A binder to this ArnR1-like winged helix-turn-helix protein, from a Candidatus Bathyarchaeota archaeon, faced a surface of mixed chemistry. Along the strands and the neighbouring helix that formed the site, acidic and basic side chains lay among hydrophobic ones. Burying nonpolar surface is generally favorable, but covering a polar group strips away its water, a cost that a well-placed partner has to repay.

The target sequence was: MVDGLAGKRRGRIEIMMDILDRASKGMNKTDIGYGANLNLNMVNGYLPLLMKRGLIVRVDGETGDIFRITQKGRKVLKNYREIEKIT

The starting binder, a nanobody of 121 residues, was: QVQLQESGGGLVQAGGSLRLSCAASGTSFSNDQFGWYRQAPGKEREFVAAIVWDDATNYADSVKGRFTISRDNAKNTVYLQMNSLKPEDTAVYYCAVRRLSPGLSPSRTYWGQGTQVTVSS

Here is the predicted structure of the unmutated complex.
Amino acid sequence: MVDGLAGKRRGRIEIMMDILDRASKGMNKTDIGYGANLNLNMVNGYLPLLMKRGLIVRVDGETGDIFRITQKGRKVLKNYREIEKIT
Amino acid sequence: QVQLQESGGGLVQAGGSLRLSCAASGTSFSNDQFGWYRQAPGKEREFVAAIVWDDATNYADSVKGRFTISRDNAKNTVYLQMNSLKPEDTAVYYCAVRRLSPGLSPSRTYWGQGTQVTVSS
Repeated sequence: MVDGLAGKRRGRIEIMMDILDRASKGMNKTDIGYGANLNLNMVNGYLPLLMKRGLIVRVDGETGDIFRITQKGRKVLKNYREIEKIT
Repeated sequence: QVQLQESGGGLVQAGGSLRLSCAASGTSFSNDQFGWYRQAPGKEREFVAAIVWDDATNYADSVKGRFTISRDNAKNTVYLQMNSLKPEDTAVYYCAVRRLSPGLSPSRTYWGQGTQVTVSS
């Protein structure tokens, strides 16, 4: 039967945290995709979700939008990292 | 109706400082993104700085460490503190407001009329 590539897939929460980590200094959409190892479709799916949850904001930049982690997003990322240390 | 009025421009020697102000009306001040842009003669308008509802900021590389954007919600005013000014900072500076979308739609930018900053050597 069909098995997924379990050893090669990140869970949804891990992907969201990778995006938050990349957005810590502010980063455009393309560089977030490269840095978090996401294709365009995935980036276009996750960014609106993260913005709706108030974890990332869209900020103007020199060559287009910059996506930057919010204070709420930083707290979520910190808590995720603390939990990850225990497990 | 969105209205933006810049002030504080002028002539200053290199190494000097200026503080620009942008009085805003007709906006949801606490929820909108505000920014400063500049345009030198014969050049395209370029991004300088932006501030959003979470007080997160972003700066053009050429002004990082020298310019600071800030806001005063009680006065509906956005500021640009410009320190260590250089002749290449000479431009018309525009205040702008951009309505933030949850990332689903393009936002629209509204512009002020601009204020001239001239930095002599």

All structures and binding outcomes here were predicted by computation, and none came from an assay. Residues are numbered sequentially along each chain, not by an antibody scheme. Each mutation was made on the best design so far, called the working design.

The first design carried S101T in CDR3, the binder's third variable loop, where serine only grazed the target's Arg58. It was neither a better nor a poorer predicted binder, and the mutation was set aside. Thr101 made a backbone hydrogen bond to Arg58, and the binder's Gln33 gained a hydrogen bond to the target's Asp60. These bonds apparently added little, perhaps because they replaced similar bonds to water.

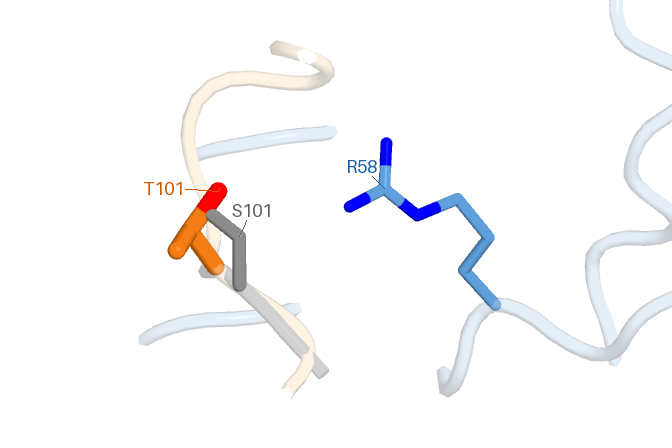
S101T beside the target's Arg58, with the old side chain gray, the new one orange and target residues blue. The close-ups each come from a single predicted structure, whose polar contacts are dashed; a bond that most other predictions lack is treated as absent in the text.

G103R put a long, positive side chain on a CDR3 glycine that had lightly brushed the target's Pro48, Met51 and Arg58. Predicted binding stayed about level, so glycine remained. Arg103 hydrogen-bonded to Arg58 through its backbone, and the binder's Gln33 again gained a bond to the target's Asp60. The new charge found no acidic partner, which may explain the lack of benefit.

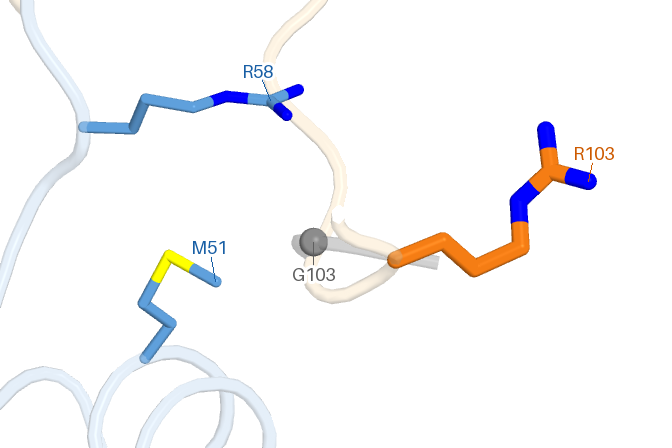
G103R with the target's Met51 and Arg58.

In CDR2, N58Y replaced an asparagine that hydrogen-bonded to the backbone of the target's Asp60. This design was a far poorer predicted binder and was dropped. It could not be placed reliably on the target, so its contacts were unknown. A short amide can meet a backbone group at close range, and the much larger tyrosine probably could not reproduce that geometry.

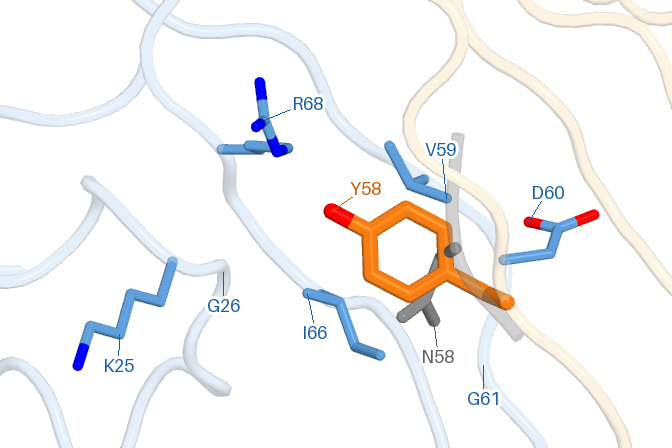
N58Y among target residues including Val59, Asp60, Gly61 and Arg68.

V52F enlarged a CDR2 valine that rested against the target's Val57 and Val59. The result was a much poorer predicted binder, and valine stayed. No trustworthy model of the complex emerged. Both side chains are hydrophobic, so size or shape was the likelier problem, with too little room for a ring against the target's strand.

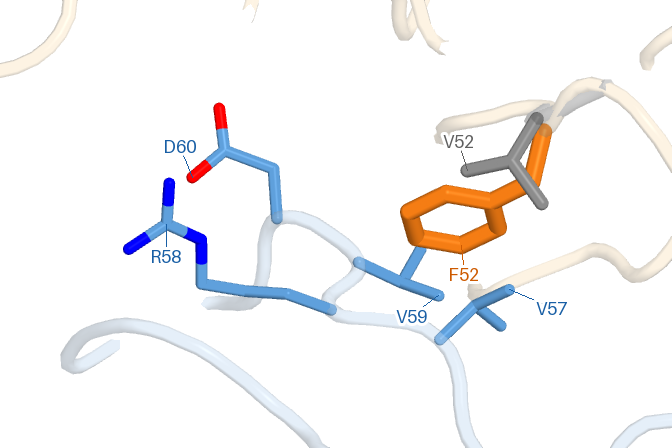
V52F with the target's Val57, Arg58, Val59 and Asp60.

The CDR2 residue Asp54 lay against the target's Thr70 and hydrogen-bonded to the backbone of its Gln71. Changing it by D54L gave a far poorer predicted binder, which was discarded. Its position on the target was uncertain. Leucine branches much as aspartate does, but its side chain has no charge and makes no hydrogen bonds, suggesting that polarity mattered here.

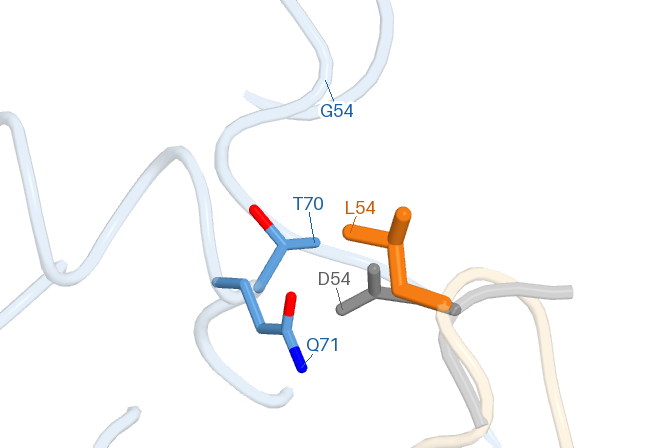
D54L with the target's Gly54, Thr70 and Gln71.

Q33N shortened a CDR1 side chain by one methylene group. The glutamine had hydrogen-bonded to the target's backbone at Arg58 and Asp60 while packing against its Val59 and Asp60. A much poorer predicted binder resulted, and glutamine was retained. There was no dependable bound structure to inspect. Because asparagine has the same amide, the likely loss was reach: a strand's backbone cannot easily move to meet a shorter partner.

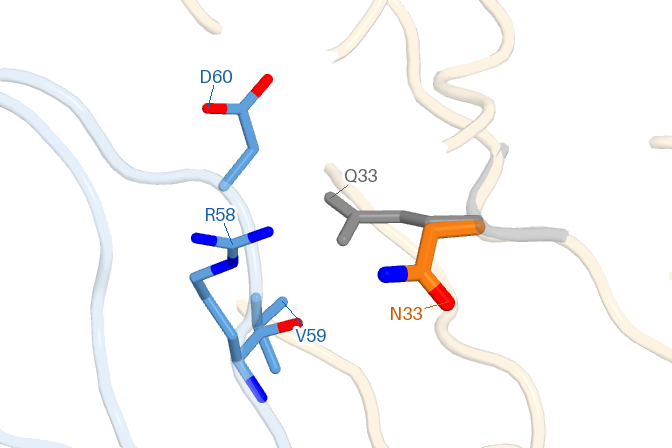
Q33N with the target's Arg58, Val59 and Asp60.

Back in CDR3, L104Y exchanged a leucine that touched Pro48 on the target's helix. The design was a comparable predicted binder and was not carried forward. Tyr104 touched both Pro48 and the target's Met51. This patch seemed to accept either an aliphatic or an aromatic group, with no clear reward for the wider contact.

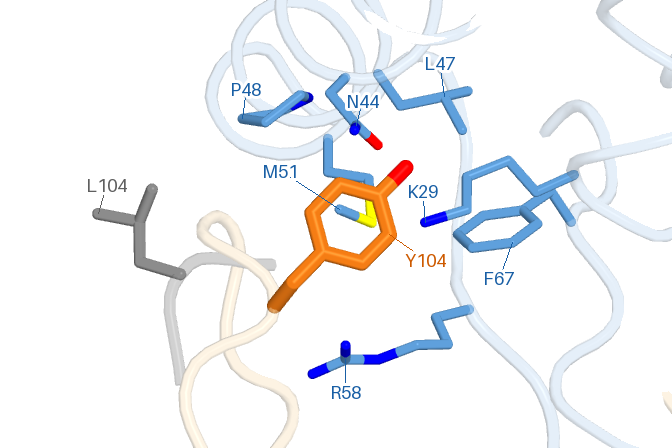
L104Y among target residues including Leu47, Pro48, Met51 and Phe67.

R98E reversed a charge in CDR3. The binder's Arg98 had formed salt bridges with the target's Asp60 and Asp65, while also sitting near the like charge of the target's Arg58. The reversal made a far poorer predicted binder and was rejected. No reliable arrangement of the two chains was found. Any attraction between glutamate and Arg58 was probably outweighed by losing the bridges and facing the aspartates with another acid.

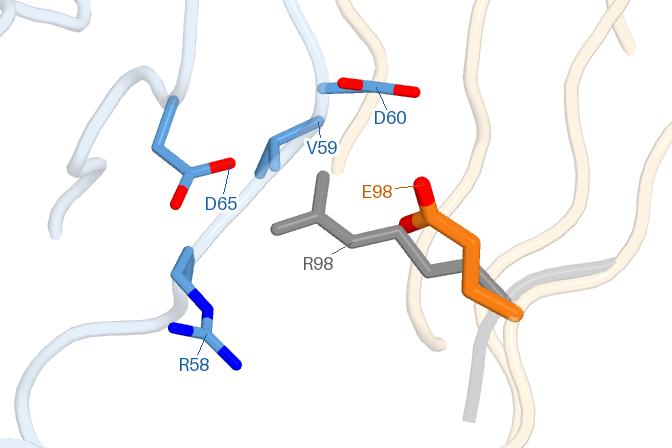
R98E with the target's Arg58, Val59, Asp60 and Asp65.

R98Y placed a neutral, polar ring at the same position, where arginine had paired with the target's aspartates. This too was a much poorer predicted binder, and the working design stood. The complex was too uncertain for contacts to be read. Since tyrosine brought no negative charge, repulsion could not be the whole explanation at this position, and the missing salt bridges became the stronger suspect.

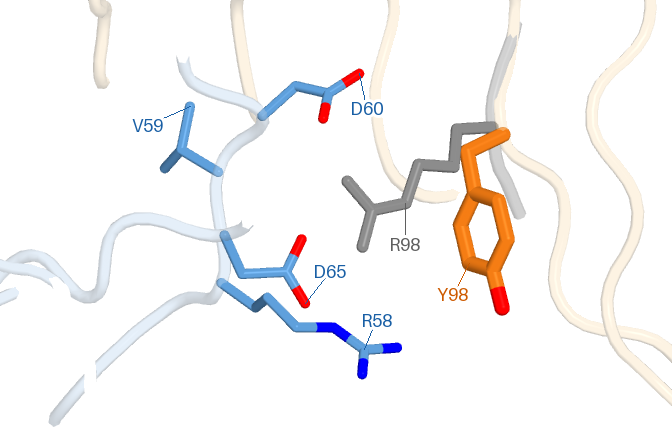
R98Y with the target's Arg58, Val59, Asp60 and Asp65.

R98I substituted a compact hydrophobic side chain for that salt-bridging arginine. Again the design was a far poorer predicted binder, so Arg98 stayed. It had no credible placement on the target. Acidic, aromatic and aliphatic replacements had fared alike, and the simplest inference was that the target's Asp60 and Asp65 needed a positive partner here.

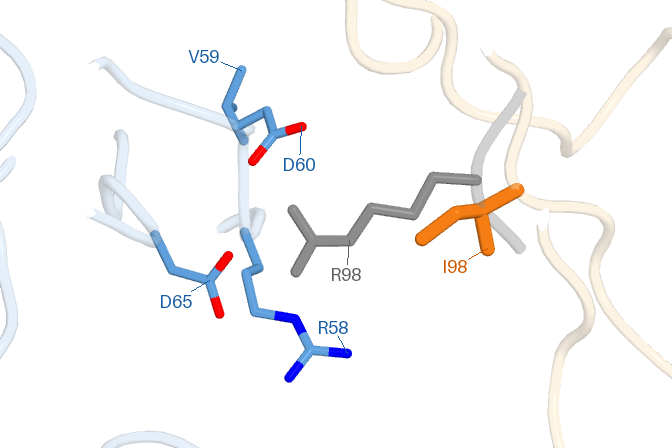
R98I with the target's Arg58, Val59, Asp60 and Asp65.

P102Y altered a CDR3 proline that had no consistent contact with the target. Predicted binding was essentially unchanged, and proline was kept. Tyr102 lay against the target's Met51 and Lys52, and the binder's Gly103 gained a backbone hydrogen bond to the target's Arg58. The added contacts did not explain the flat result, although losing proline's rigidity may have offset them.

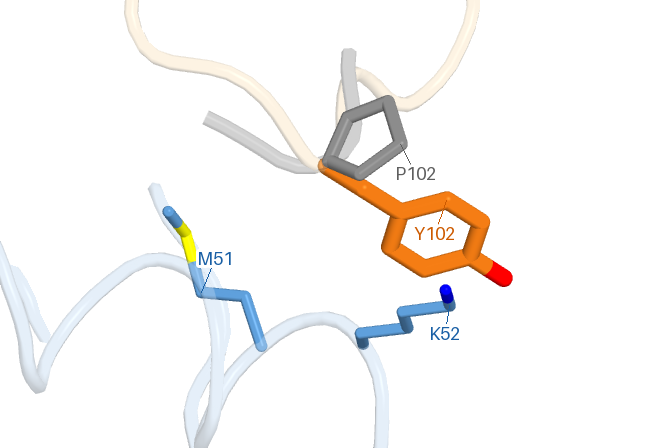
P102Y with the target's Met51 and Lys52.

Further along CDR3, T109R replaced a threonine that likewise made no lasting contact. This design was a better predicted binder and became the working design. Arg109 formed a salt bridge with the target's Asp60, which was already engaged by the binder's Arg98 and framework Tyr37. Arginine probably helped because it was long enough to bring a complementary charge to an acid that threonine could not reach.

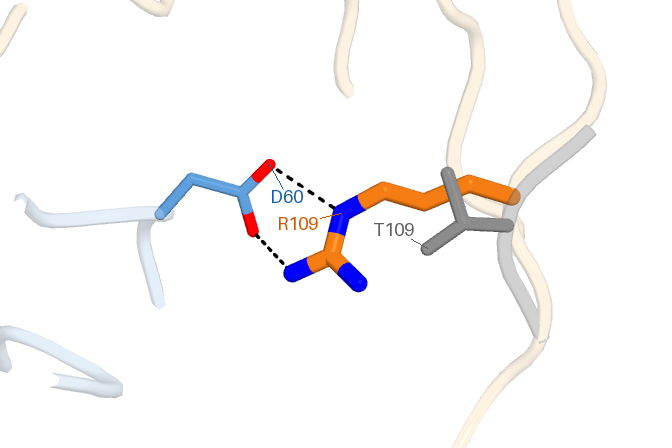
T109R with the target's Asp60.

R109L then put leucine in place of the arginine that bridged to the target's Asp60. Against the new working design it was a far poorer predicted binder, and Arg109 was retained. The binder could no longer be positioned with confidence. Losing the bridge probably contributed, but threonine had lacked it too and still allowed a defined complex. A hydrophobic group near this charged cluster may have carried a further cost.

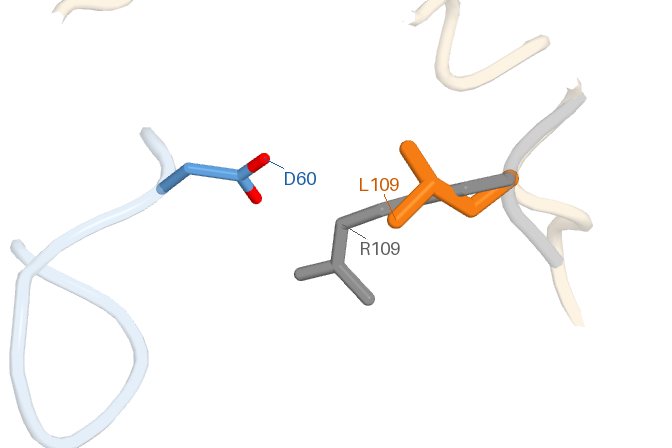
R109L with the target's Asp60.

D54E lengthened the CDR2 aspartate, which in the working design touched the target's Thr70 and Gln71 and hydrogen-bonded to the latter's backbone. The outcome was an equivalent predicted binder, so aspartate stayed. Glu54 held no steady contact, while the binder's Ala50 came to rest against the target's Asp60. Read alongside D54L, this suggested that acidic or polar character at binder position 54 mattered more than the particular hydrogen bond.

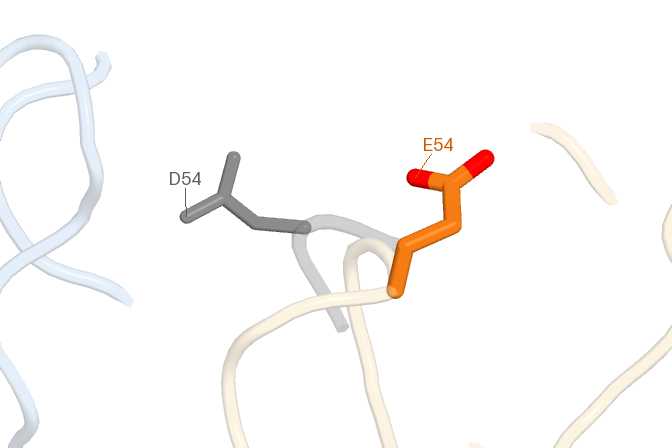
D54E, with no target residue close enough to be drawn.

T57S removed a methyl group from a CDR2 threonine whose backbone hydrogen-bonded to the target's Arg68. The design came out about even as a predicted binder and was not adopted. Ser57 preserved the bond, as might be expected of a main-chain contact. Elsewhere, the binder's Ala50 gained contact with the target's Asp60, and the binder's Asp54 lost contact with the target's Thr70.

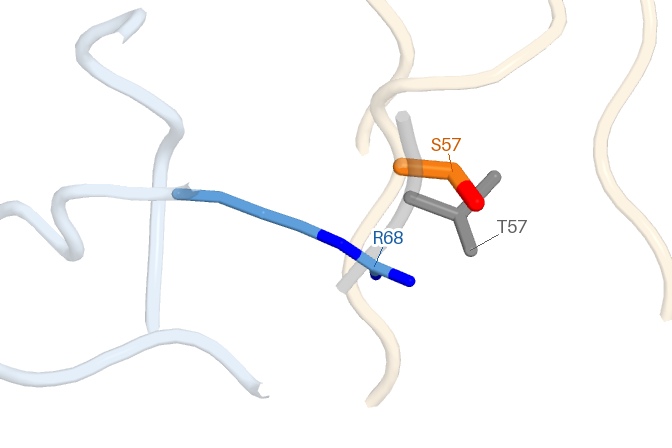
T57S with the target's Arg68.

In CDR3, S105Q extended a serine that used its backbone to hydrogen-bond to the target's Arg58. It made no appreciable difference to predicted binding, and serine remained. Gln105 formed the same bond and added nothing new, so the longer side chain apparently went unused.

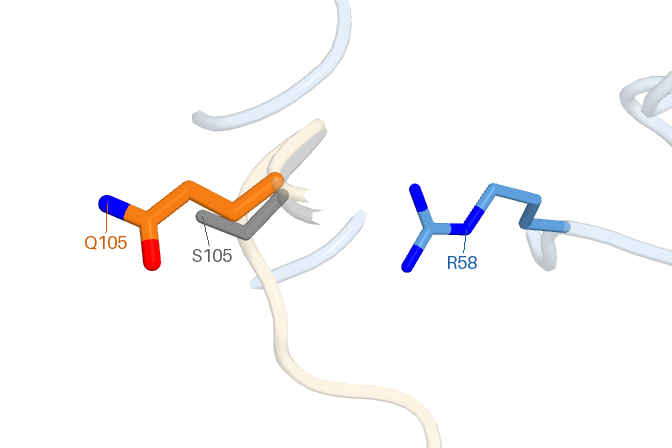
S105Q with the target's Arg58.

A56I enlarged a CDR2 alanine that sat against the target's Arg68. The mutation gave a better predicted binder and joined T109R in the working design. Ile56 spanned the target's Val57, Arg68 and Thr70, and the binder's Leu104 gained contact with the target's Leu47. Meanwhile, the binder's Val52 and Asp54 lost their packing against the target's Val57 and Thr70, respectively. Isoleucine probably covered nonpolar surface that alanine had left open, since even arginine and threonine offer hydrocarbon to pack against.

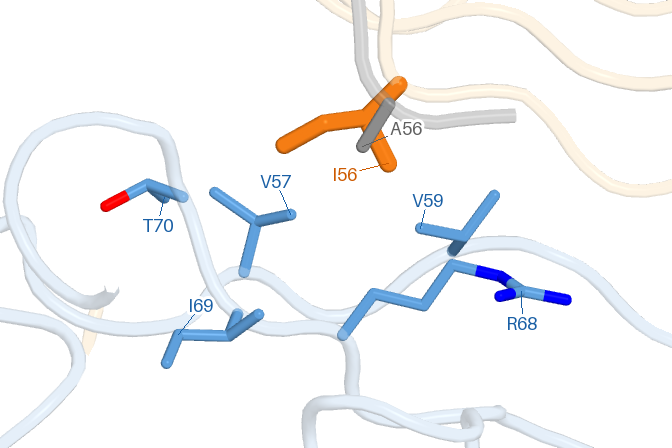
A56I with the target's Val57, Val59, Arg68, Ile69 and Thr70.

The best design overall therefore carried A56I and T109R. It was a far better predicted binder than the starting nanobody, although its modelled interface was only moderately confident.

Its sequence was: QVQLQESGGGLVQAGGSLRLSCAASGTSFSNDQFGWYRQAPGKEREFVAAIVWDDITNYADSVKGRFTISRDNAKNTVYLQMNSLKPEDTAVYYCAVRRLSPGLSPSRRYWGQGTQVTVSS

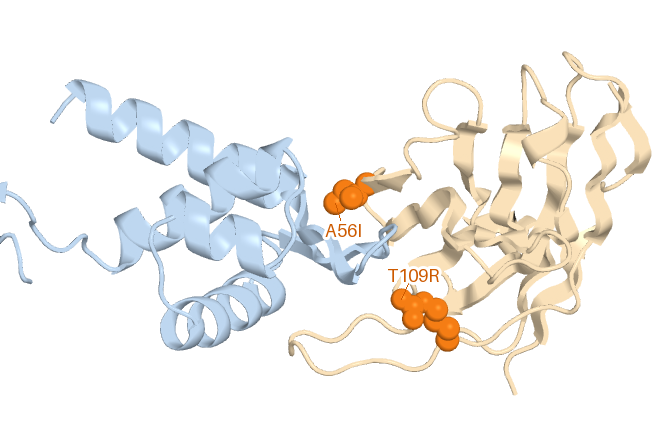
The whole final complex, with the target pale blue, the binder pale orange and the side chains changed by A56I and T109R as orange spheres.

The predictions favored a binder organized around the target's Asp60. On the binder, that meant long, positive side chains at 98 and 109, both bridging to that acid, with Arg98 also reaching the target's Asp65. It also meant amides that could meet the target's backbone, glutamine at 33 and asparagine at 58. The binder's Tyr37, Phe47 and Trp53 contributed further contacts, but their importance was never tested.

Beside this polar core, the predictions favored a branched hydrophobic residue at binder position 56, a compact one at 52, and either acid at 54. Leucine or tyrosine at 104 served against the target's helix. The substitutions tried at 57 and from 101 to 105, where many contacts ran through the backbone, changed little. The changes to avoid were removing the positive charge at 98 or 109, shortening Gln33, putting a bulky ring at 52 or 58, and making position 54 hydrophobic.